# Mutating a minibinder against V-type proton ATPase subunit G

The starting design is a 67-residue, two-helix minibinder with no reliably predicted position on its target, V-type proton ATPase subunit G from Neurospora crassa.

Target sequence: MSAQKSAGIQLLLDAEREATKIVQKAREYRTKRVREARDEAKKEIEAYKAQKEAEFKKFEAEHTQGNQAAQEEANAEAEARIREIKEAGNKNREQVIKDLLHAVFTPSPEAMAAH

Starting binder: DKEEIIELKKIIKSQSKDINKTIKLGRKVGPGSSAAEAIKALLEEQLYAFFDSLEALAIAKVLAEAQ

Predicted complex (target, then binder):
């Protein structure tokens, strides 16, 4: 029936139109919100490092002692945990994304039955 | 610190909603069409952004603990 073929084509055209809108909106929203939130997090990282460096210099000038090692160890531990987070994310994210895309776009009886 | 974590959680929640909409659209269209390819590309981009936000949140939490 020509109407059933036309309904399938119209669904595809509507889906393409909707997907284009969502991509554009998602890109604009992502760029602004993620950048703002990431910049705030980076600002806190820099403020923390500057504060610890200032505390270290003040303490060194007054006392010239080994407490420096404890402060440097704490900073190194935080940076090591940050490295681990980045490595873990990179290690698995591409496979997780591939698996999810495959699961979403694998044919299902429900999708084929609905027309 | 705490405000940045709250904001990142809001962004992640919004990203999750958008991802769910894209998944519904992808399942509605089905495989093997140009619309399905466009939706797949959108979903892939949204997923990468989602993981970037999760990474940023984890880093922000580590920094908050260091204080």
């Amino acid at each position: 029936m020509s109407a059933q073929k036309s309904a399938g084509i119209q669904l595809l055209l509507d889906a393409e139109r909707e997907a284009t809108k969502i991509v554009q909106k998602a890109r604009e929203y992502r760029t602004k919100r993620v950048r703002e939130a990431r910049d705030e997090a980076k600002k806190e990282i820099e403020a923390y490092k500057a504060q610890k460096e200032a505390e270290f210099k003040k303490f060194e000038a007054e006392h010239t002692q080994g407490n420096q090692a404890a402060q440097e160890e704490a900073n190194a531990e935080a940076e090591a945990r940050i490295r681990e987070i980045k490595e873990a994310g990179n290690k698995n994210r591409e496979q997780v994304i591939k698996d999810l895309l495959h699961a979403v776009f694998t044919p299902s009886p429900e999708a084929m039955a609905a027309h | 610190d705490k405000e940045e974590i709250i904001e990142l959680k809001k962004i992640i929640k919004s990203q999750s909603k958008d991802i769910n909409k894209t998944i519904k659209l992808g399942r509605k269209v089905g495989p093997g069409s140009s619309a399905a390819e466009a939706i797949k590309a959108l979903l892939e981009e949204q997923l990468y952004a989602f993981f970037d936000s999760l990474e940023a949140l984890a880093i922000a939490k580590v920094l908050a603990e260091a204080q």

Every structure and binding outcome here is a prediction, with no affinity measurement behind it. Each variant mutates the incumbent, the best binder so far.

## Leu25 to Met, Tyr48 to Leu, Asp52 to Trp

These binder positions span both helices and have no assignable contacts. Does mutating them leave binding intact?

No, it impairs predicted binding. The binder remains unplaced, so contacts cannot explain why.

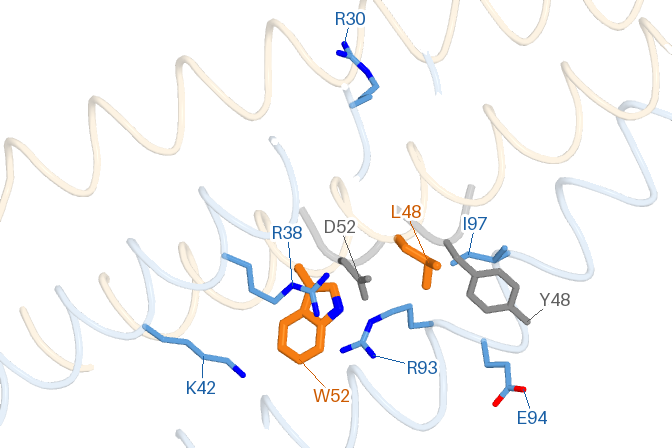
Tyr48 to Leu and Asp52 to Trp, with old side chains gray, new ones orange, and target residues including Arg93 and Ile97 blue. Each close-up shows one of several predicted models, with close polar atoms joined by dashes; the text counts only contacts that most of the models share.

## Lys13 to Arg, Lys40 to Arg

Neither lysine, one on each helix, has a known partner. How would arginines change the interaction?

They likely wouldn't change it. Both keep the positive charge, and no dependable pose emerges.

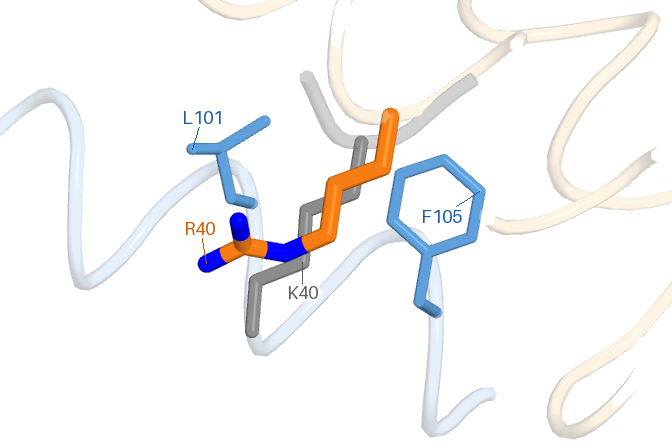
Lys40 to Arg, with target Leu101 and Phe105.

## Lys13 to Arg, Lys40 to Arg, Leu63 to Arg

The same pair returns with a mutation late in helix 2, also without known contacts. Is the trio beneficial, detrimental or neutral?

Beneficial, by prediction, and all three carry forward. Binder Arg40 rests against target Leu101 and Phe105, and binder Arg63 against target Ile82; Arg13 has no steady partner. Only Arg63 distinguishes this variant from the previous one, so it apparently helps settle the pose in this background.

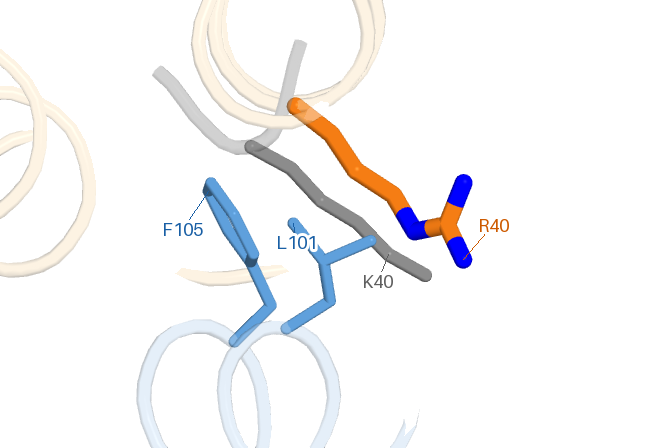
Lys40 to Arg, with target Leu101 and Phe105.

## Ala36 to Trp, Arg40 to Asp

Early in helix 2, Ala36 grazes target Phe105, while Arg40 meets target Leu101 and Phe105. Does binding survive their replacement?

No, predicted binding suffers badly and the pose becomes uncertain. Tryptophan may crowd the site, or short, charged aspartate may suit this hydrophobic patch poorly.

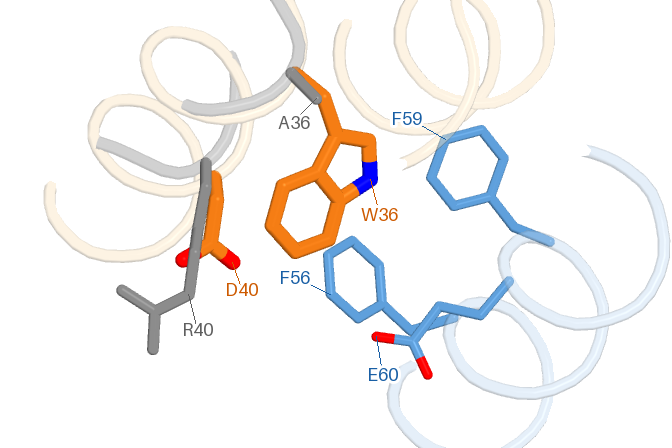
Ala36 to Trp and Arg40 to Asp, with target Phe56 and Phe59, the old binder overlaid on the new pose.

## Phe51 to Leu, Asp52 to Met, Glu55 to Gln

Midway along helix 2, Phe51 touches target Arg93, Val96 and Ile97. Both acids form salt bridges with target Arg93, and Glu55 also meets target Lys86. How would these mutations change the interaction?

They would strengthen it slightly, the prediction says, and they join the incumbent. Leu51 keeps the same partners, Met52 lies against target Arg93, and Gln55 hydrogen-bonds to it. The pose shifts, separating binder Pro31 and Ile39 from target Pro107 and Phe105, respectively. Neutral contacts can apparently replace the salt bridges.

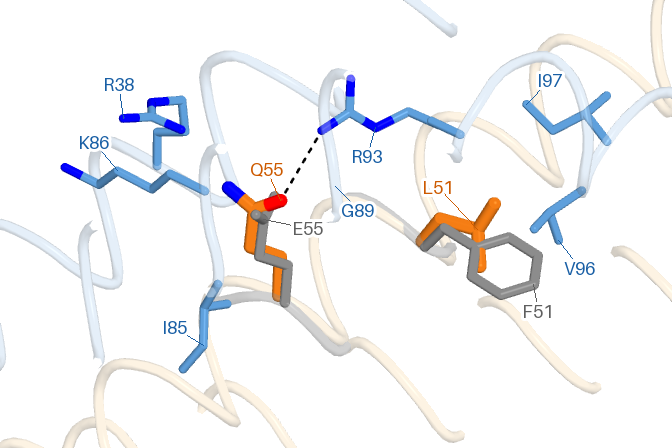
Phe51 to Leu and Glu55 to Gln, with target Arg93, Val96 and Ile97, the old binder overlaid on the new pose.

## Glu3 to Arg, Glu4 to Ile, Ala56 to Gly

Early in helix 1, Glu3 sits near the like-charged target Glu44, and Glu4 touches target Glu44 and Ile45. Ala56 has no steady partner. Are these mutations beneficial, detrimental or neutral?

Detrimental, as modelled, although Arg3 forms a salt bridge with target Glu44 and Ile4 keeps its neighbors. Binder Ala66 loses its backbone hydrogen bond to target Gln71. Flexible glycine may destabilize helix 2, though its effect is not isolated.

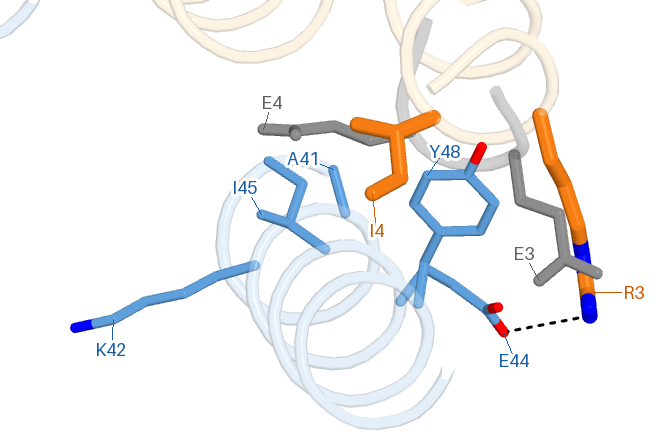
Glu3 to Arg and Glu4 to Ile, with target Glu44 and Ile45.

## Asp1 to Phe, Glu4 to Arg, Ser14 to Asp

Terminal Asp1 meets target Tyr48, Glu4 meets target Glu44 and Ile45, and Ser14 brushes target Arg33. Do these mutations leave binding intact?

No, they sharply impair predicted binding, leaving no reliable pose. The former contacts reveal no single cause.

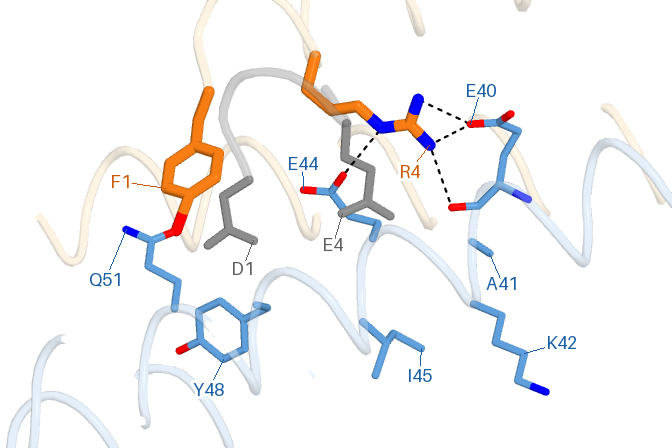
Asp1 to Phe and Glu4 to Arg, with target Glu44, Ile45 and Tyr48.

## Ser34 to Pro, Glu45 to Ser

In helix 2, Ser34 skims target Glu16, and Glu45 forms a salt bridge with target Arg30. How would replacing them affect the interaction?

It likely wouldn't change, and the incumbent stays. Neither new residue holds a steady contact, while a shifted pose brings binder Arg27 onto target Val104. The salt bridge seems dispensable.

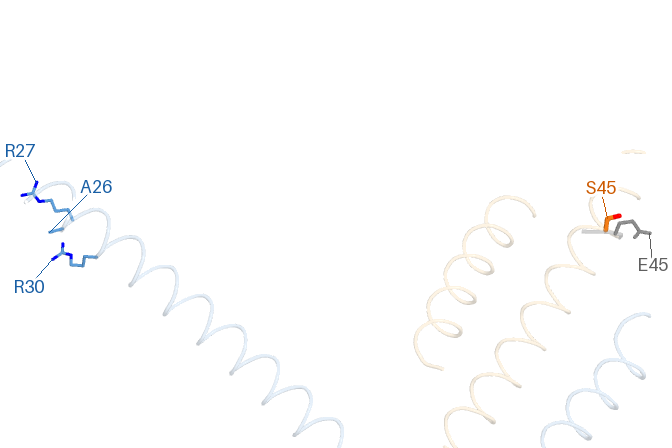
Glu45 to Ser, with target Ala26, Arg27 and Arg30.

## Asp1 to Ser, Glu3 to Pro, Glu45 to Ser

These acids lie by target Tyr48, Glu44 and Arg30, respectively. Is removing them beneficial, detrimental or neutral?

Neutral in the prediction, so none is adopted. Pro3 meets target Ile45 and Tyr48, and Ser45 hydrogen-bonds to the backbone of target Ala26. Losses elsewhere, including binder Val62 against target Arg81, may offset these gains.

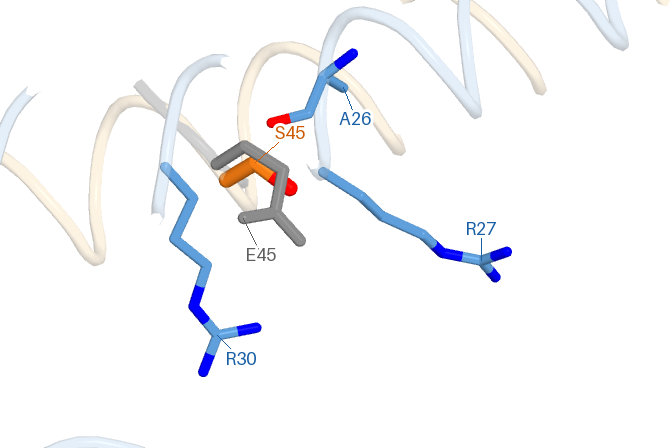
Glu45 to Ser, with target Ala26 and Arg30.

## Glu3 to Gly, Ile11 to Glu, Ala58 to Met

Glu3 neighbors target Glu44, Ile11 lightly touches target Arg33 and Glu40, and Ala58 rests on target Ile85. Does this variant preserve binding?

Yes, predicted binding is essentially untouched, and the incumbent remains. Met58 keeps its partner. Glu11 forms salt bridges with target Lys32 and Arg33 but approaches target Glu36. That repulsion, plus contacts lost along helix 2 as the pose shifts, may cancel the benefit.

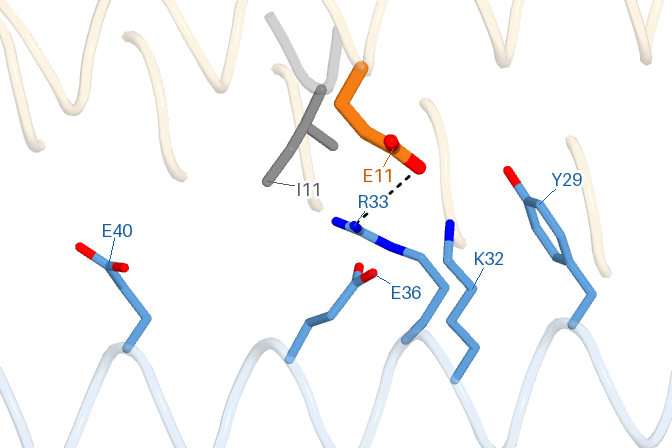
Ile11 to Glu, with target Lys32, Arg33 and Glu36.

## Tyr48 to Gln, Gln55 to Ser

Binder Tyr48 lies across target Arg93 and Ile97, and Gln55 hydrogen-bonds to that arginine. How would smaller side chains change the interaction?

They are predicted to weaken it greatly, and the binder loses its defined position. Losing the ring's surface, glutamine's reach, or both could be responsible.

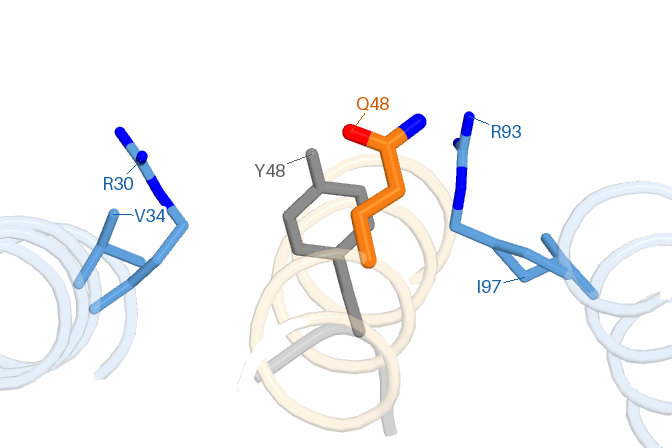
Tyr48 to Gln, with target Arg93 and Ile97.

## Leu43 to Tyr, Leu51 to Tyr, Ile59 to Val

Along helix 2, Leu43 contacts target Leu101 and Phe105; Leu51, target Arg93, Val96 and Ile97; and Ile59, target Ile82 and Lys86. Is this set beneficial, detrimental or neutral?

Strongly detrimental, as computed, with no trustworthy pose. The tyrosines may be too bulky or polar for these hydrophobic sites, and valine offers less surface.

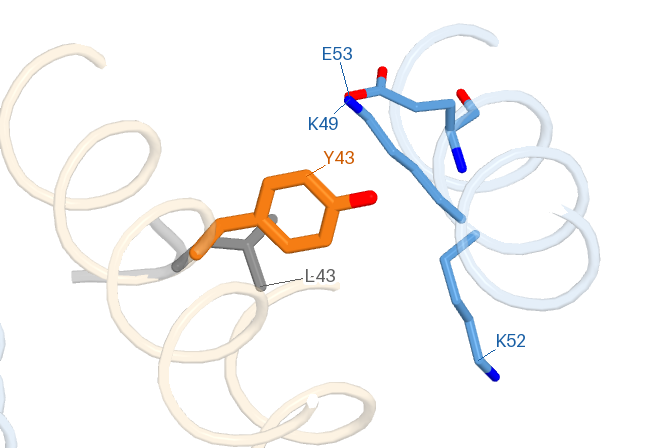
Leu43 to Tyr, with target Lys49, Lys52 and Glu53, the old binder overlaid on the new pose.

## Ile23 to Leu, Tyr48 to His, Met52 to Ser

Ile23 in helix 1 meets target Val104. Binder Tyr48 and Met52 share target Arg93, the tyrosine also reaching target Ile97. Does binding withstand these mutations?

No, predicted binding falls steeply and placement becomes unreliable. Reduced packing around target Arg93 is a plausible cause.

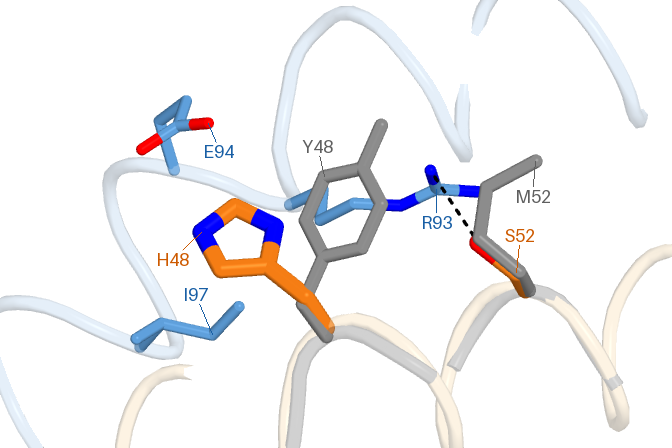
Tyr48 to His and Met52 to Ser, with target Arg93 and Ile97, the old binder overlaid on the new pose.

## Lys17 to Arg, Gly26 to Ala

In helix 1, Lys17 has no lasting contact and Gly26 only grazes target Phe105. How would this pair change the interaction?

It is predicted to strengthen it, and both mutations carry forward. Binder Ala26 now nestles against target Phe105, and binder Gln55 meets target Lys86; Arg17 remains unpartnered. The added methyl may improve packing and steady the helix, though neither mutation is tested alone.

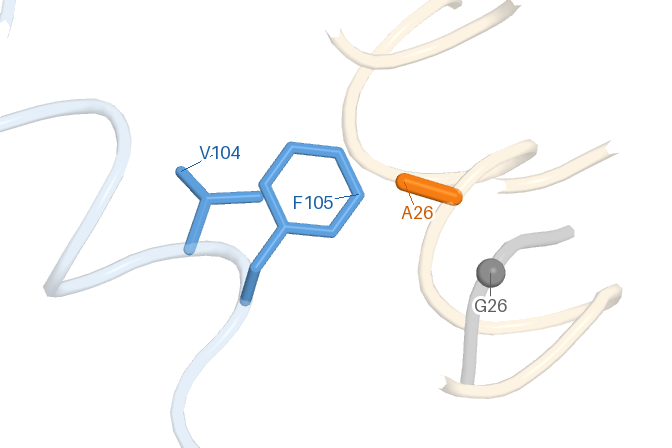
Gly26 to Ala, with target Val104 and Phe105.

## Leu42 to Ser, Ile59 to Glu, Arg63 to Leu

Leu42 brushes target Ala26, Ile59 meets target Ile82 and Lys86, and Arg63 also meets target Ile82. Are these mutations beneficial, detrimental or neutral?

Detrimental, by prediction, despite a hydrogen bond from Ser42 to the backbone of target Val23 and a salt bridge from Glu59 to target Arg38. Leu63 retains its partner, but binder Glu45, Gln55 and Ala66 lose contacts. Placing a charge against hydrophobic target Ile82 may also be costly.

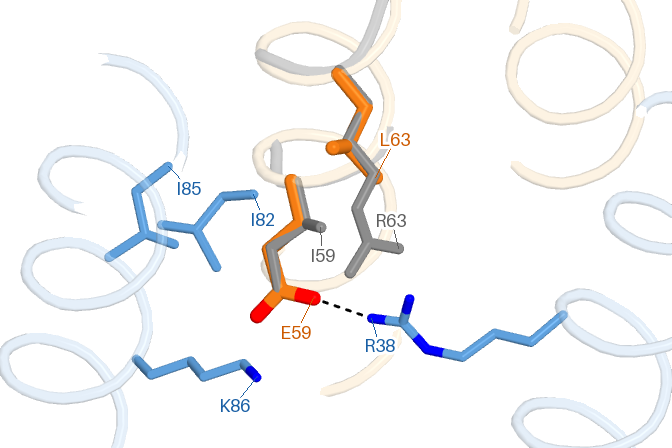
Ile59 to Glu and Arg63 to Leu, with target Arg38, Ile82 and Lys86, the old binder overlaid on the new pose.

## Leu8 to Trp, Gln55 to Ile, Arg63 to Tyr

Leu8 has no steady partner, while Gln55 and Arg63 touch target Lys86 and Ile82, respectively. Does replacing them leave binding intact?

No, it severely impairs predicted binding, and no clear pose remains. Positions 55 and 63 may prefer long polar side chains, or tryptophan may disturb the binder's fold.

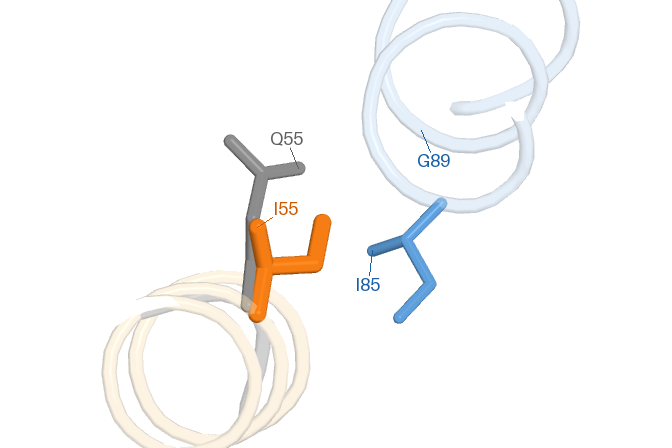
Gln55 to Ile, with target Ile85 and Gly89, the old binder overlaid on the new pose.

## What this target wants from a binder

The best design carries Lys13 to Arg, Lys17 to Arg, Gly26 to Ala, Lys40 to Arg, Phe51 to Leu, Asp52 to Met, Glu55 to Gln and Leu63 to Arg. Its predicted binding is far better than the start's, with moderate confidence in the interface.

Final binder: DKEEIIELKKIIRSQSRDINKTIKLARKVGPGSSAAEAIRALLEEQLYAFLMSLQALAIAKVRAEAQ

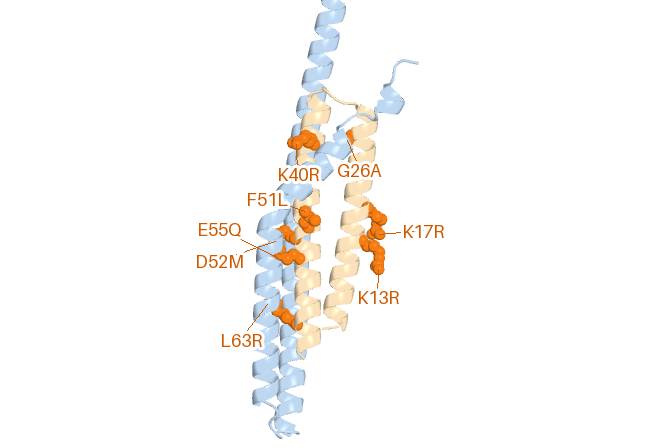
The final complex, with the target pale blue, the binder pale orange, and side chains that differ from the start as orange spheres.

The predictions favor a hydrophobic stripe along helix 2. Binder Leu43, Leu47 and Leu51 cover the target from Val96 to Val104, while binder Ala58, Ile59 and Val62 cover it from Ala78 to Lys86. From helix 1, Ile23 and a small Ala26 meet target Val104 and Phe105.

Alongside, they favor long or broad side chains: binder Tyr48 and Met52 on target Arg93, Gln55 on target Lys86, Arg40 on target Leu101 and Phe105, and Arg63 on target Ile82. Near the binder's end, Glu65 forms a salt bridge with target Arg81, and the Ala66 backbone hydrogen-bonds to target Gln71.

Although grouped mutations obscure individual effects, the predictions disfavor replacing binder Tyr48, putting tyrosines at positions 43 and 51, or placing acids at 40 or 59. New salt bridges bring no predicted gain in variants that also lose existing helix 2 contacts.